The target was the STAS-like domain-containing protein from Coprobacillaceae.

Target sequence: MEIEIVQYAQGDTAVSYDEGKKCYAEIKKCLNKNERIILNFKDVNYVITAFLNPIIGDLIMENDENIMNRIEIENANNDILNKIKIVKDGALLKRNDLDEE

Starting antibody Fv: VH: EVQLLESGGGVVQPGGSLRLSCAASGFTFSEYKMNWVRQAPGRGLEWVSAILLSSSSTYYADSVKGRFTISRDNSKNTLYLQMNSLRAEDTAVYYCAKVIPSIGRLVSDRALDYWGQGTLVTVSS VL: DIVMTQSPLSLPVTPGEPASISCRSSQSLLDVFGYNYLDWYLQKPGQSPQLLIYLASKRASGVPDRFSGSGSGTDFTLKISRVEAEDVGVYYCMQTYEYPLTFGQGTRLEIK

A model of the two together, with the target as the first chain:
Amino acid sequence: MEIEIVQYAQGDTAVSYDEGKKCYAEIKKCLNKNERIILNFKDVNYVITAFLNPIIGDLIMENDENIMNRIEIENANNDILNKIKIVKDGALLKRNDLDEE
Amino acid sequence: EVQLLESGGGVVQPGGSLRLSCAASGFTFSEYKMNWVRQAPGRGLEWVSAILLSSSSTYYADSVKGRFTISRDNSKNTLYLQMNSLRAEDTAVYYCAKVIPSIGRLVSDRALDYWGQGTLVTVSS
Amino acid sequence: DIVMTQSPLSLPVTPGEPASISCRSSQSLLDVFGYNYLDWYLQKPGQSPQLLIYLASKRASGVPDRFSGSGSGTDFTLKISRVEAEDVGVYYCMQTYEYPLTFGQGTRLEIK
């Protein structure tokens, strides 16, 4: 399944938490299938972590830790990749605290 | 076993067109990014084009932008390169190449771990 | 575009000797995750290129231990600890940091 992030952006910027939640709702429709999820950042130059938190953060917190193996990031610039890493690492730390003991 | 077999090369006049094909087997074609790389006779390697997992995600060298179109048909396990407005400097062996596995990692590795045998394109009057 | 510069362009060696090939990029290939997006390829006479090293230092499957890659940022080195006759060919570095992907000019390794 492919998700075009630009559809949740204003012009070339993805800065809306509410649009991030809409994007995650679309991802959730595919979670009960054994499908790869492609997040395509073509024509997106800027994101903020508030946009990514419901997409990456909630995905990690609500699913098996292996869920990131089903995610492919395409066309993301280095700034976007760095923010994805920050959100992913933060969510994994929180998840590990919840799974201990 | 991974195998890539290019075809469609030949001799064409300047301004002509050719369509290269690359038949893939031994791996799940739709899960891998694919590339074209060329080598003019007696010269070094030149990257030509890439297509990602999304078939609309395509990239080109400046020397071929607007003239070449990369595409894939995942149902036929086949990569294509449509070459229009061919020039003498496009004369080369054209290789298709598969990208190394990187599924589920945020590492944007684009290493080309398997290459075909190549197909010769000659642009000559 | 990122320019890749190899040296030397011609490398005559005696079998059993070590060899070293340098590759320099016009900008850093190091990302914020600590990965260096630099590959090494070998093209033996009459053959298609083959991947030797990716991400600057990782050996591809089936590549002998005598091949090693090192470096970071803009300066990278391929080393062959003991050259064998089968290592003859042209060695290319390629950056994979951004599109368009770009190769170095190649280093021809020959037996002298």

All structures and binding changes described here were predicted by computation, not observed in experiments.

## Round 1

L:Phe33→Asp, in CDR-L1, was predicted to make the binder superior to the starting design, and the variant became the current lead. (H: and L: mark the binder's heavy and light chains, each numbered sequentially; unprefixed residues are the target's.) The starting design had no reliable pose and the aspartate made no stable contact, so the contacts did not explain the gain.

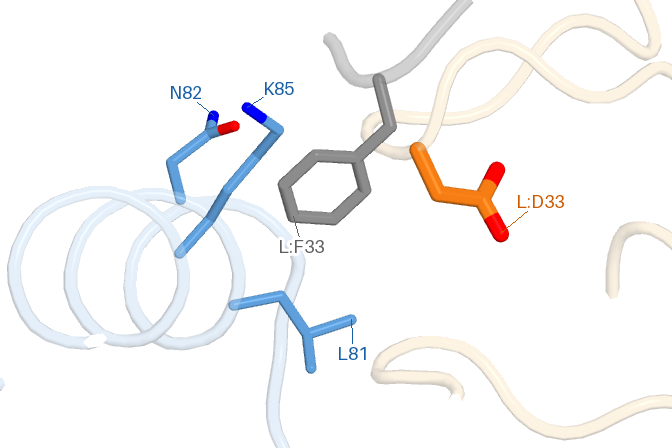
L:Phe33→Asp near Leu81, Asn82 and Lys85, with the old side chain gray, the new one orange and target residues blue. In every panel, a dashed line is a polar contact in that particular model; the text follows the consensus of the predictions, so the two can differ.

## Round 2

The H:Ser102→Ala + H:Gly104→Ile + L:Asp31→Asn variant was expected to bind more weakly than the current lead. Both CDR-H3 positions lost touch with the target, including the backbone hydrogen bond from H:Gly104 to Asn69, while L:Asn31 grazed Asn78 as the aspartate had. Replacing a flexible glycine with branched isoleucine may have strained the loop, though no mutation was tested alone.

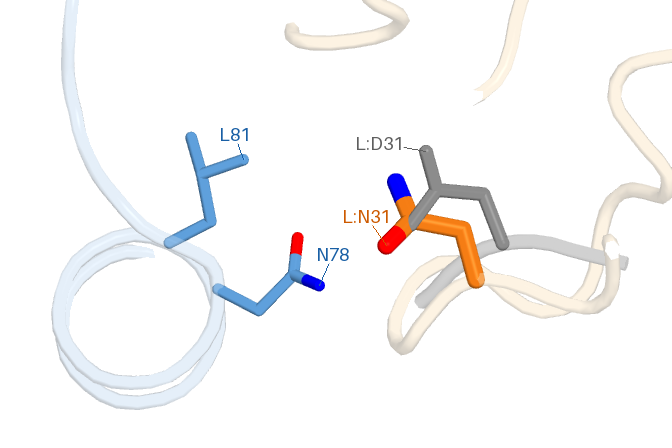
L:Asp31→Asn beside Asn78 and Leu81.

## Round 3

The modelled effect of H:Leu106→Phe was a large drop in binding. This CDR-H3 leucine had rested against the helical residues Leu81, Ile84 and Lys85, and with phenylalanine the binder no longer docked convincingly. The ring may not have fitted as the loop then lay.

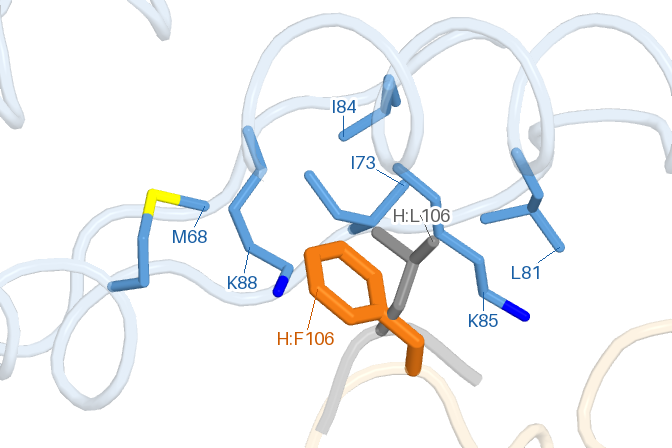
H:Leu106→Phe with Met68, Ile73, Leu81, Ile84, Lys85 and Lys88.

## Round 4

With H:Leu52→Ile + H:Arg105→Asp + L:Asp33→Phe, the predicted result was a large improvement, and this became the current lead. The pose shifted, and H:Ile52 in CDR-H2 lay against Glu2, whereas the leucine had met Glu74. H:Arg105 had made no lasting contact, but H:Asp105 formed backbone hydrogen bonds with Met68 and Ile71 and also engaged Asn69. The restored L:Phe33 covered Leu81, Ile84 and Lys85, and H:Lys33 gained a salt bridge to Glu74. No single mutation could be credited.

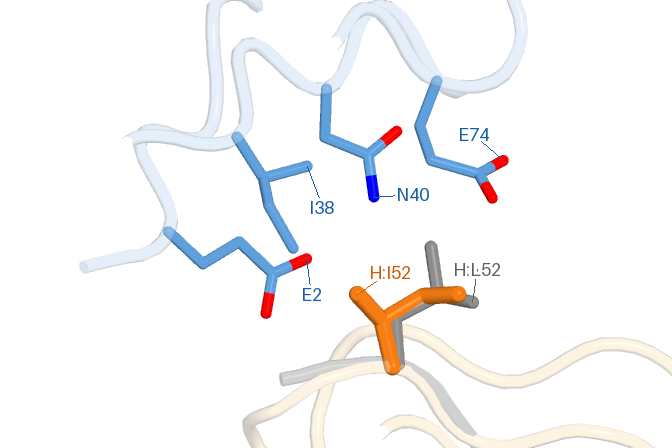
H:Leu52→Ile near Glu2, Ile38, Asn40 and Glu74, with the old binder laid onto the new pose.

## Round 5

H:Leu53→Asp + H:Ser54→Phe + L:Tyr97→Lys weakened predicted binding. The aspartate put a negative charge beside Glu2 and gave up the leucine's packing on Ile38. Both CDR-H2 positions lost their backbone hydrogen bonds to Glu2, and CDR-L3 lost the tyrosine's bond to Asn78. Repulsion was one plausible cause among several.

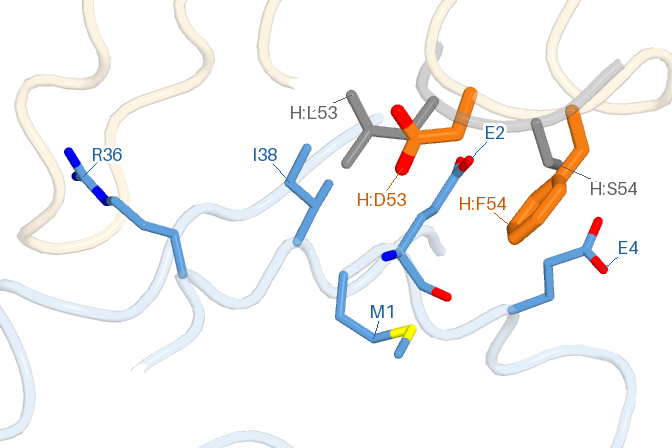
H:Leu53→Asp + H:Ser54→Phe near Glu2, Glu4, Arg36 and Ile38.

## Round 6

L:Phe33→Trp was computed to make the binder inferior to the current lead. Tryptophan kept Ile84 and Lys85 but lost Leu81. H:Asp105 gained a salt bridge to Lys88 while losing its bonds to Asn69 and Ile71, which suggested that the larger ring had disturbed the seating of CDR-H3.

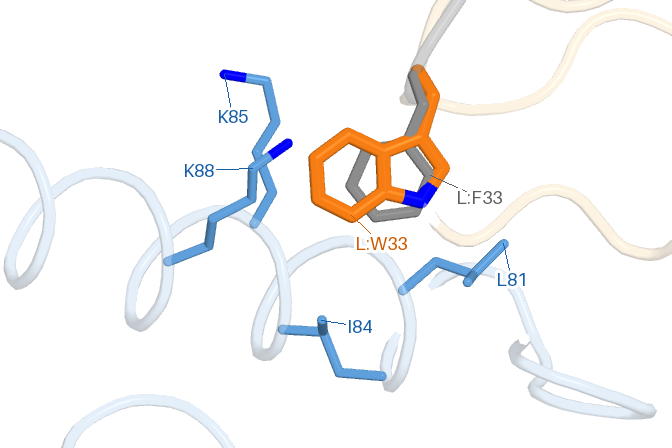
L:Phe33→Trp with Leu81, Ile84, Lys85 and Lys88.

## Round 7

The H:Ile52→Leu + H:Leu106→Lys variant was predicted to bind far more weakly than the current lead, and it had no dependable pose. H:Leu106 had been nestled against Met68, Ile71 and Ile73. A charge among those nonpolar side chains was probably costly, although the reversion at H:52 may have contributed.

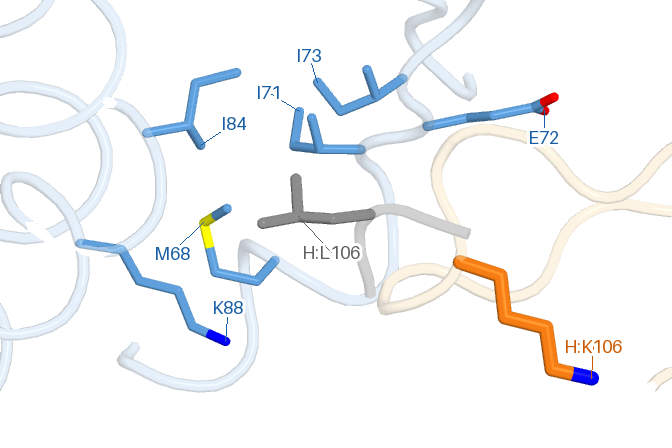
H:Leu106→Lys near Met68, Ile71, Ile73 and Ile84, with the variant laid onto the earlier pose.

## Round 8

The computed effect of H:Leu106→Phe on the current lead was improved binding, and the mutation was carried forward. Phenylalanine kept the leucine's packing and its backbone bond to Ile71, and also reached Ile56, Ile84 and Lys88. H:Ser102 gained a hydrogen bond to Glu72, while H:Asp105 let go of Asn69. The same mutation had been harmful in round 3; the intervening shift in pose had apparently placed this residue where a ring could fit.

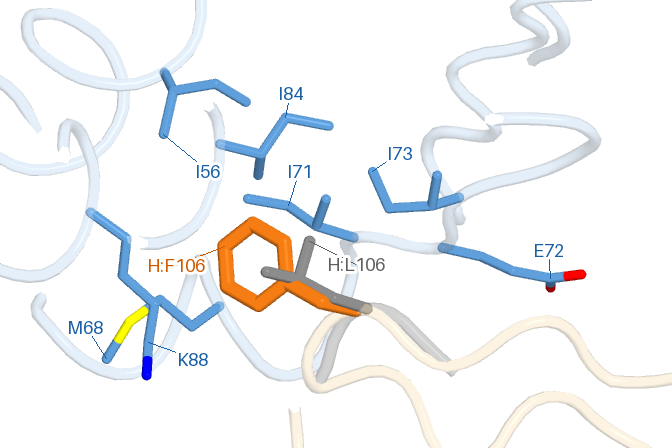
H:Leu106→Phe among Ile56, Met68, Ile71, Ile73, Ile84 and Lys88.

## Round 9

With H:Ser108→Asn, the expected result was a loss of binding. The serine had hydrogen-bonded to the backbone of Ile73, whereas asparagine merely leaned on Ile73 and Glu74. Neighbouring H:Asp109 also lost its backbone bond to Glu72. A short hydroxyl side chain seemed better suited to this strand.

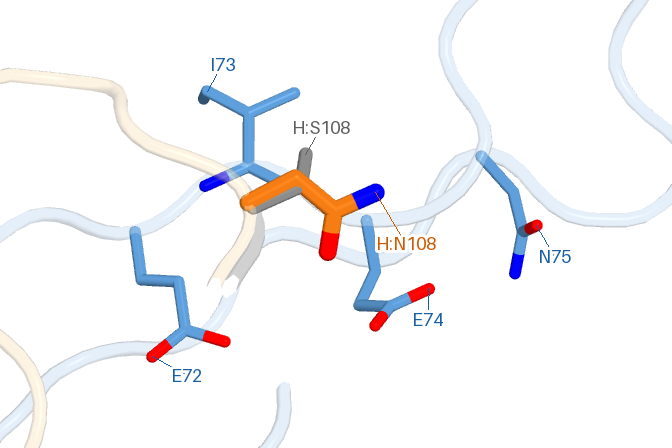
H:Ser108→Asn beside Glu72, Ile73, Glu74 and Asn75.

## Round 10

H:Thr58→Tyr + H:Val107→Trp + L:Phe33→Tyr sharply weakened predicted binding and left no credible pose. H:Thr58 and H:Val107 had made backbone hydrogen bonds to Lys42 and Ile73, respectively, and L:Phe33 had touched Leu81 and Lys85. Added bulk may have prevented such close approach, but the damage could not be assigned to one mutation.

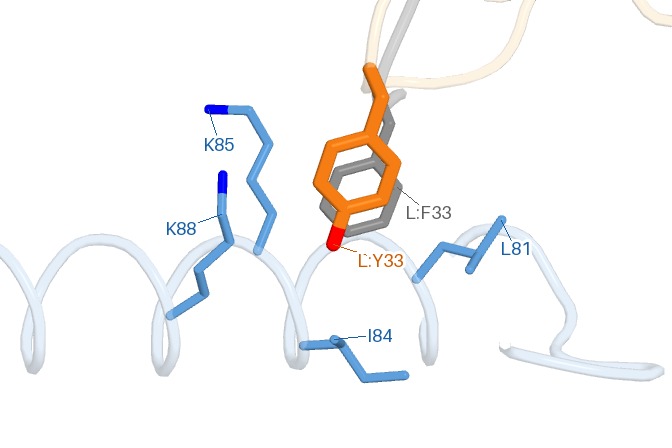
L:Phe33→Tyr near Leu81, Ile84, Lys85 and Lys88, with the variant laid onto the earlier pose.

## Round 11

H:Thr58→Ile + H:Phe106→Val + L:Tyr99→Phe was predicted to make the binder far inferior to the current lead. Valine retained the backbone bond to Ile71 but packed only against Ile73, leaving most of the hydrophobic site empty. That likely mattered, although H:58 also lost Lys42 and L:99 lost Asn75.

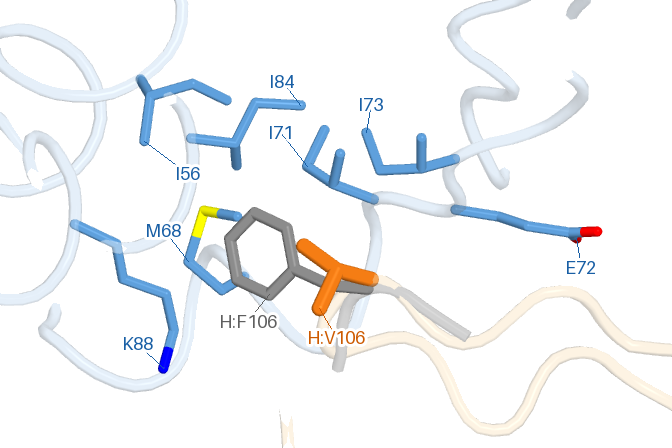
H:Phe106→Val among Ile56, Met68, Ile71, Ile73, Ile84 and Lys88.

## Round 12

The H:Ser54→Ile + H:Ser108→Thr variant was expected to bind about as well as the current lead, and was not kept. Isoleucine preserved the backbone bond to Glu2 and traded a hydrogen bond to Glu4 for packing. Threonine, unlike asparagine in round 9, kept a hydroxyl and the bond to Ile73. Both looked tolerated, though opposing effects could have cancelled.

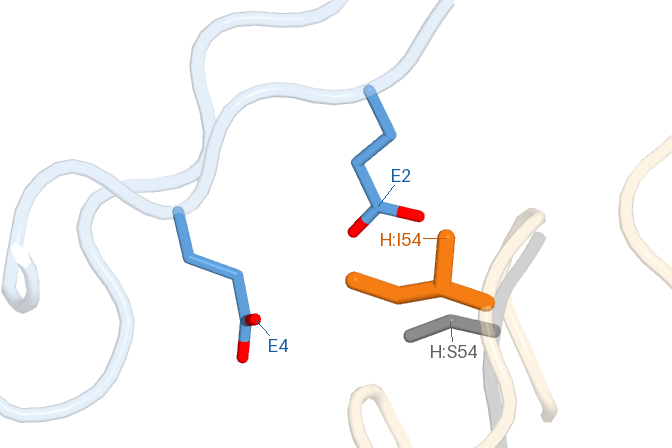
H:Ser54→Ile beside Glu2 and Glu4.

## Round 13

The modelled effect of H:Ile52→Phe + H:Ser57→Tyr + H:Tyr59→Phe was reduced binding. The rings at H:52 and H:57 touched more of the target, including Asn40, and H:Tyr57 bonded to Glu4. However, the hydrogen bonds from H:Ser57 and H:Leu53 to Glu2 disappeared, as did that from H:Tyr59 to Asn75. Broader packing apparently did not repay those losses.

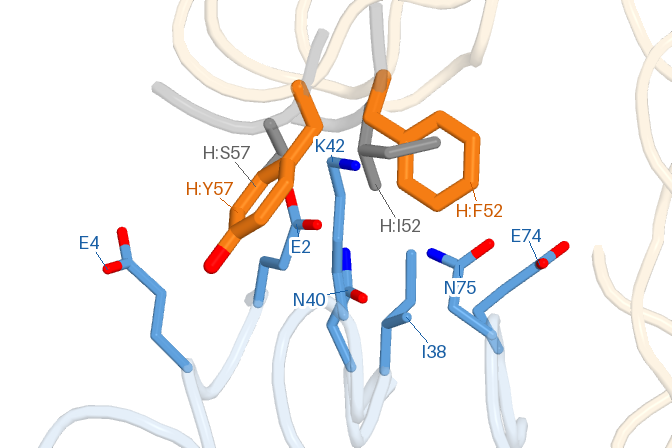
H:Ser57→Tyr + H:Ile52→Phe near Glu2, Glu4, Asn40, Lys42 and Glu74.

## Round 14

With H:Tyr59→Ser + H:Asp109→Thr, the predicted result was an improvement, giving a new current lead. H:Asp109 had held its negative charge close to Glu72; threonine removed that charge while keeping the backbone bond. H:Ser59 gave up the tyrosine's contacts with Lys42 and Asn75, while H:Ile52 reached Glu74 and H:Asp105 regained Asn69. Relief of repulsion was a likely explanation, but neither mutation was isolated.

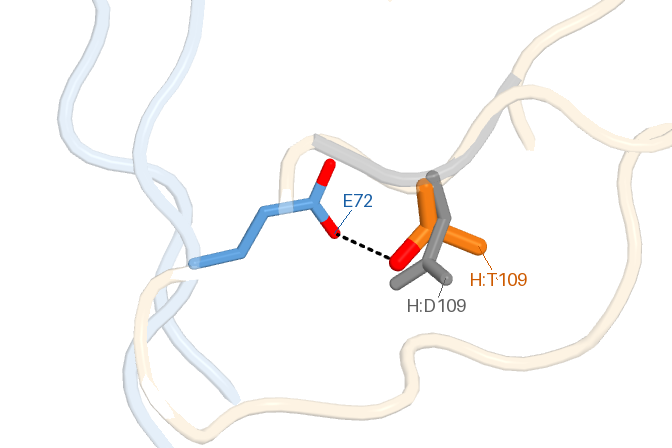
H:Asp109→Thr beside Glu72.

## Round 15

H:Ile52→Tyr + H:Arg110→Ser greatly weakened computed binding. The tyrosine added hydrogen bonds to Glu74 and Asn75, but serine erased the salt bridge from H:Arg110 to Glu74, and H:Lys33 stopped packing on that glutamate. Neutral hydrogen bonds seemed a poor substitute for the charge pair, though the bulkier ring may also have hurt.

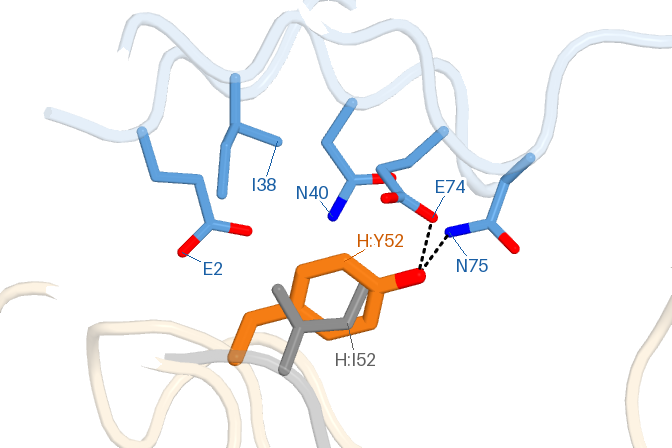
H:Ile52→Tyr near Glu2, Ile38, Asn40, Glu74 and Asn75.

## Round 16

H:Arg110→Tyr was predicted to make the binder far inferior to the current lead. The salt bridge to Glu74 vanished, tyrosine found no steady partner, and the pose shifted, breaking hydrogen bonds to Arg36, Lys42 and Asn69. This single mutation, in agreement with round 15, suggested that the arginine helped anchor the whole interface.

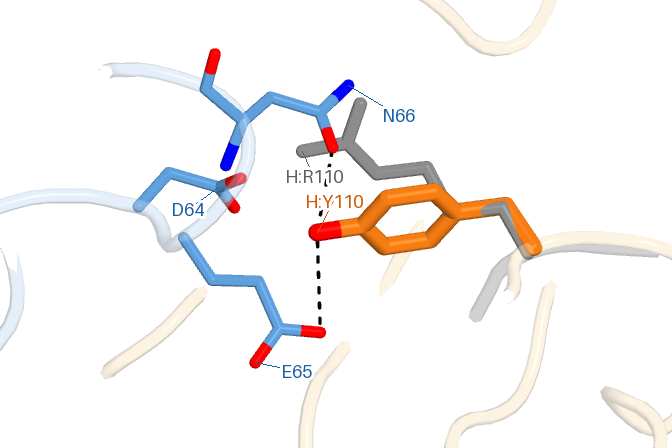
H:Arg110→Tyr with Asp64, Glu65 and Asn66, with the old binder laid onto the new pose.

## Round 17

The H:Ser57→Ala + H:Ile103→Val + L:Val32→Asn variant was expected to bind far more weakly than the current lead. Alanine could not make the serine's hydrogen bonds to Glu2 and Asn40, and in a shifted pose it lay against Gly90 and Leu93. Polar L:Asn32 lost the valine's packing on Leu81, Asn82 and Lys85. H:Ile103 had only brushed the target, making the other mutations likelier causes.

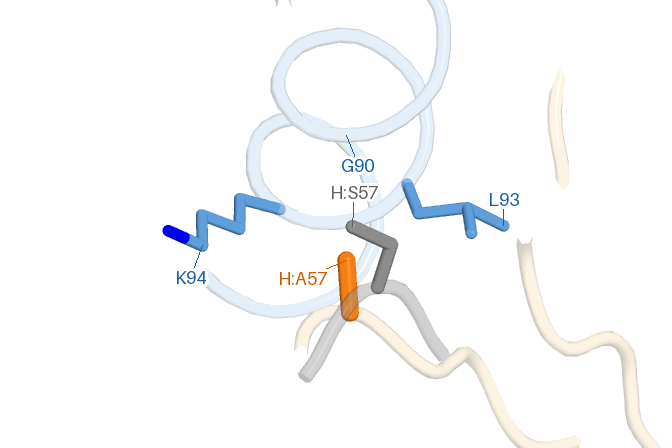
H:Ser57→Ala near Gly90, Leu93 and Lys94, with the old binder laid onto the new pose.

## The design and its lessons

The best design was the lead from round 14, which had a confidently modelled interface and was predicted to bind far better than the start. It carried H:Leu52→Ile + H:Tyr59→Ser + H:Arg105→Asp + H:Leu106→Phe + H:Asp109→Thr, with the light chain back at its original sequence.

Final sequence: VH: EVQLLESGGGVVQPGGSLRLSCAASGFTFSEYKMNWVRQAPGRGLEWVSAIILSSSSTSYADSVKGRFTISRDNSKNTLYLQMNSLRAEDTAVYYCAKVIPSIGDFVSTRALDYWGQGTLVTVSS VL: DIVMTQSPLSLPVTPGEPASISCRSSQSLLDVFGYNYLDWYLQKPGQSPQLLIYLASKRASGVPDRFSGSGSGTDFTLKISRVEAEDVGVYYCMQTYEYPLTFGQGTRLEIK

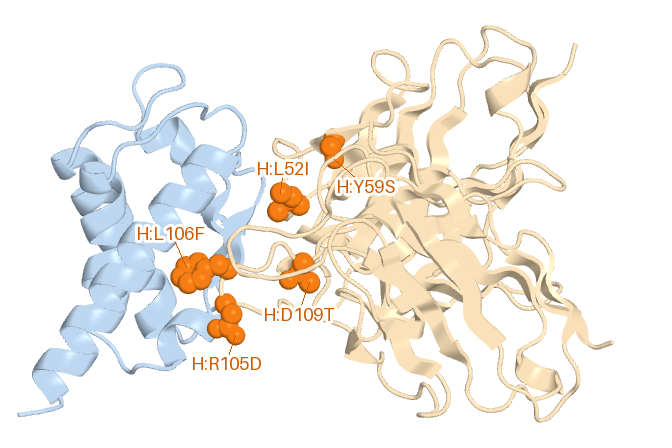
The final complex, with the target pale blue, the binder pale orange and side chains that differ from the start as orange spheres.

The predictions favored a CDR-H3 lying along the target's Ile71–Glu74 strand, held by backbone bonds from H:Asp105, H:Phe106 and H:Thr109 and by a small hydroxyl side chain at H:108. In that pose, phenylalanine best filled the site formed by Met68, Ile71, Ile73, Ile84 and Lys88; variants with valine or lysine there fared badly. The acidic Glu72 and Glu74 were best met by positive charges at H:Lys33 and H:Arg110, with a neutral residue at H:109.

On one flank, the models preferred aliphatic H:Ile52 and H:Leu53 against Glu2, with H:Ser57 bonding to Glu2 and Asn40. On the other, they preferred nonpolar L:Val32 and L:Phe33 against the helix spanning Leu81 to Lys88. They argued against tryptophan at L:33, asparagine at H:108 and removal of H:Arg110 and, on evidence from combined mutations only, against acids beside the target's glutamates and added aromatic bulk in CDR-H2.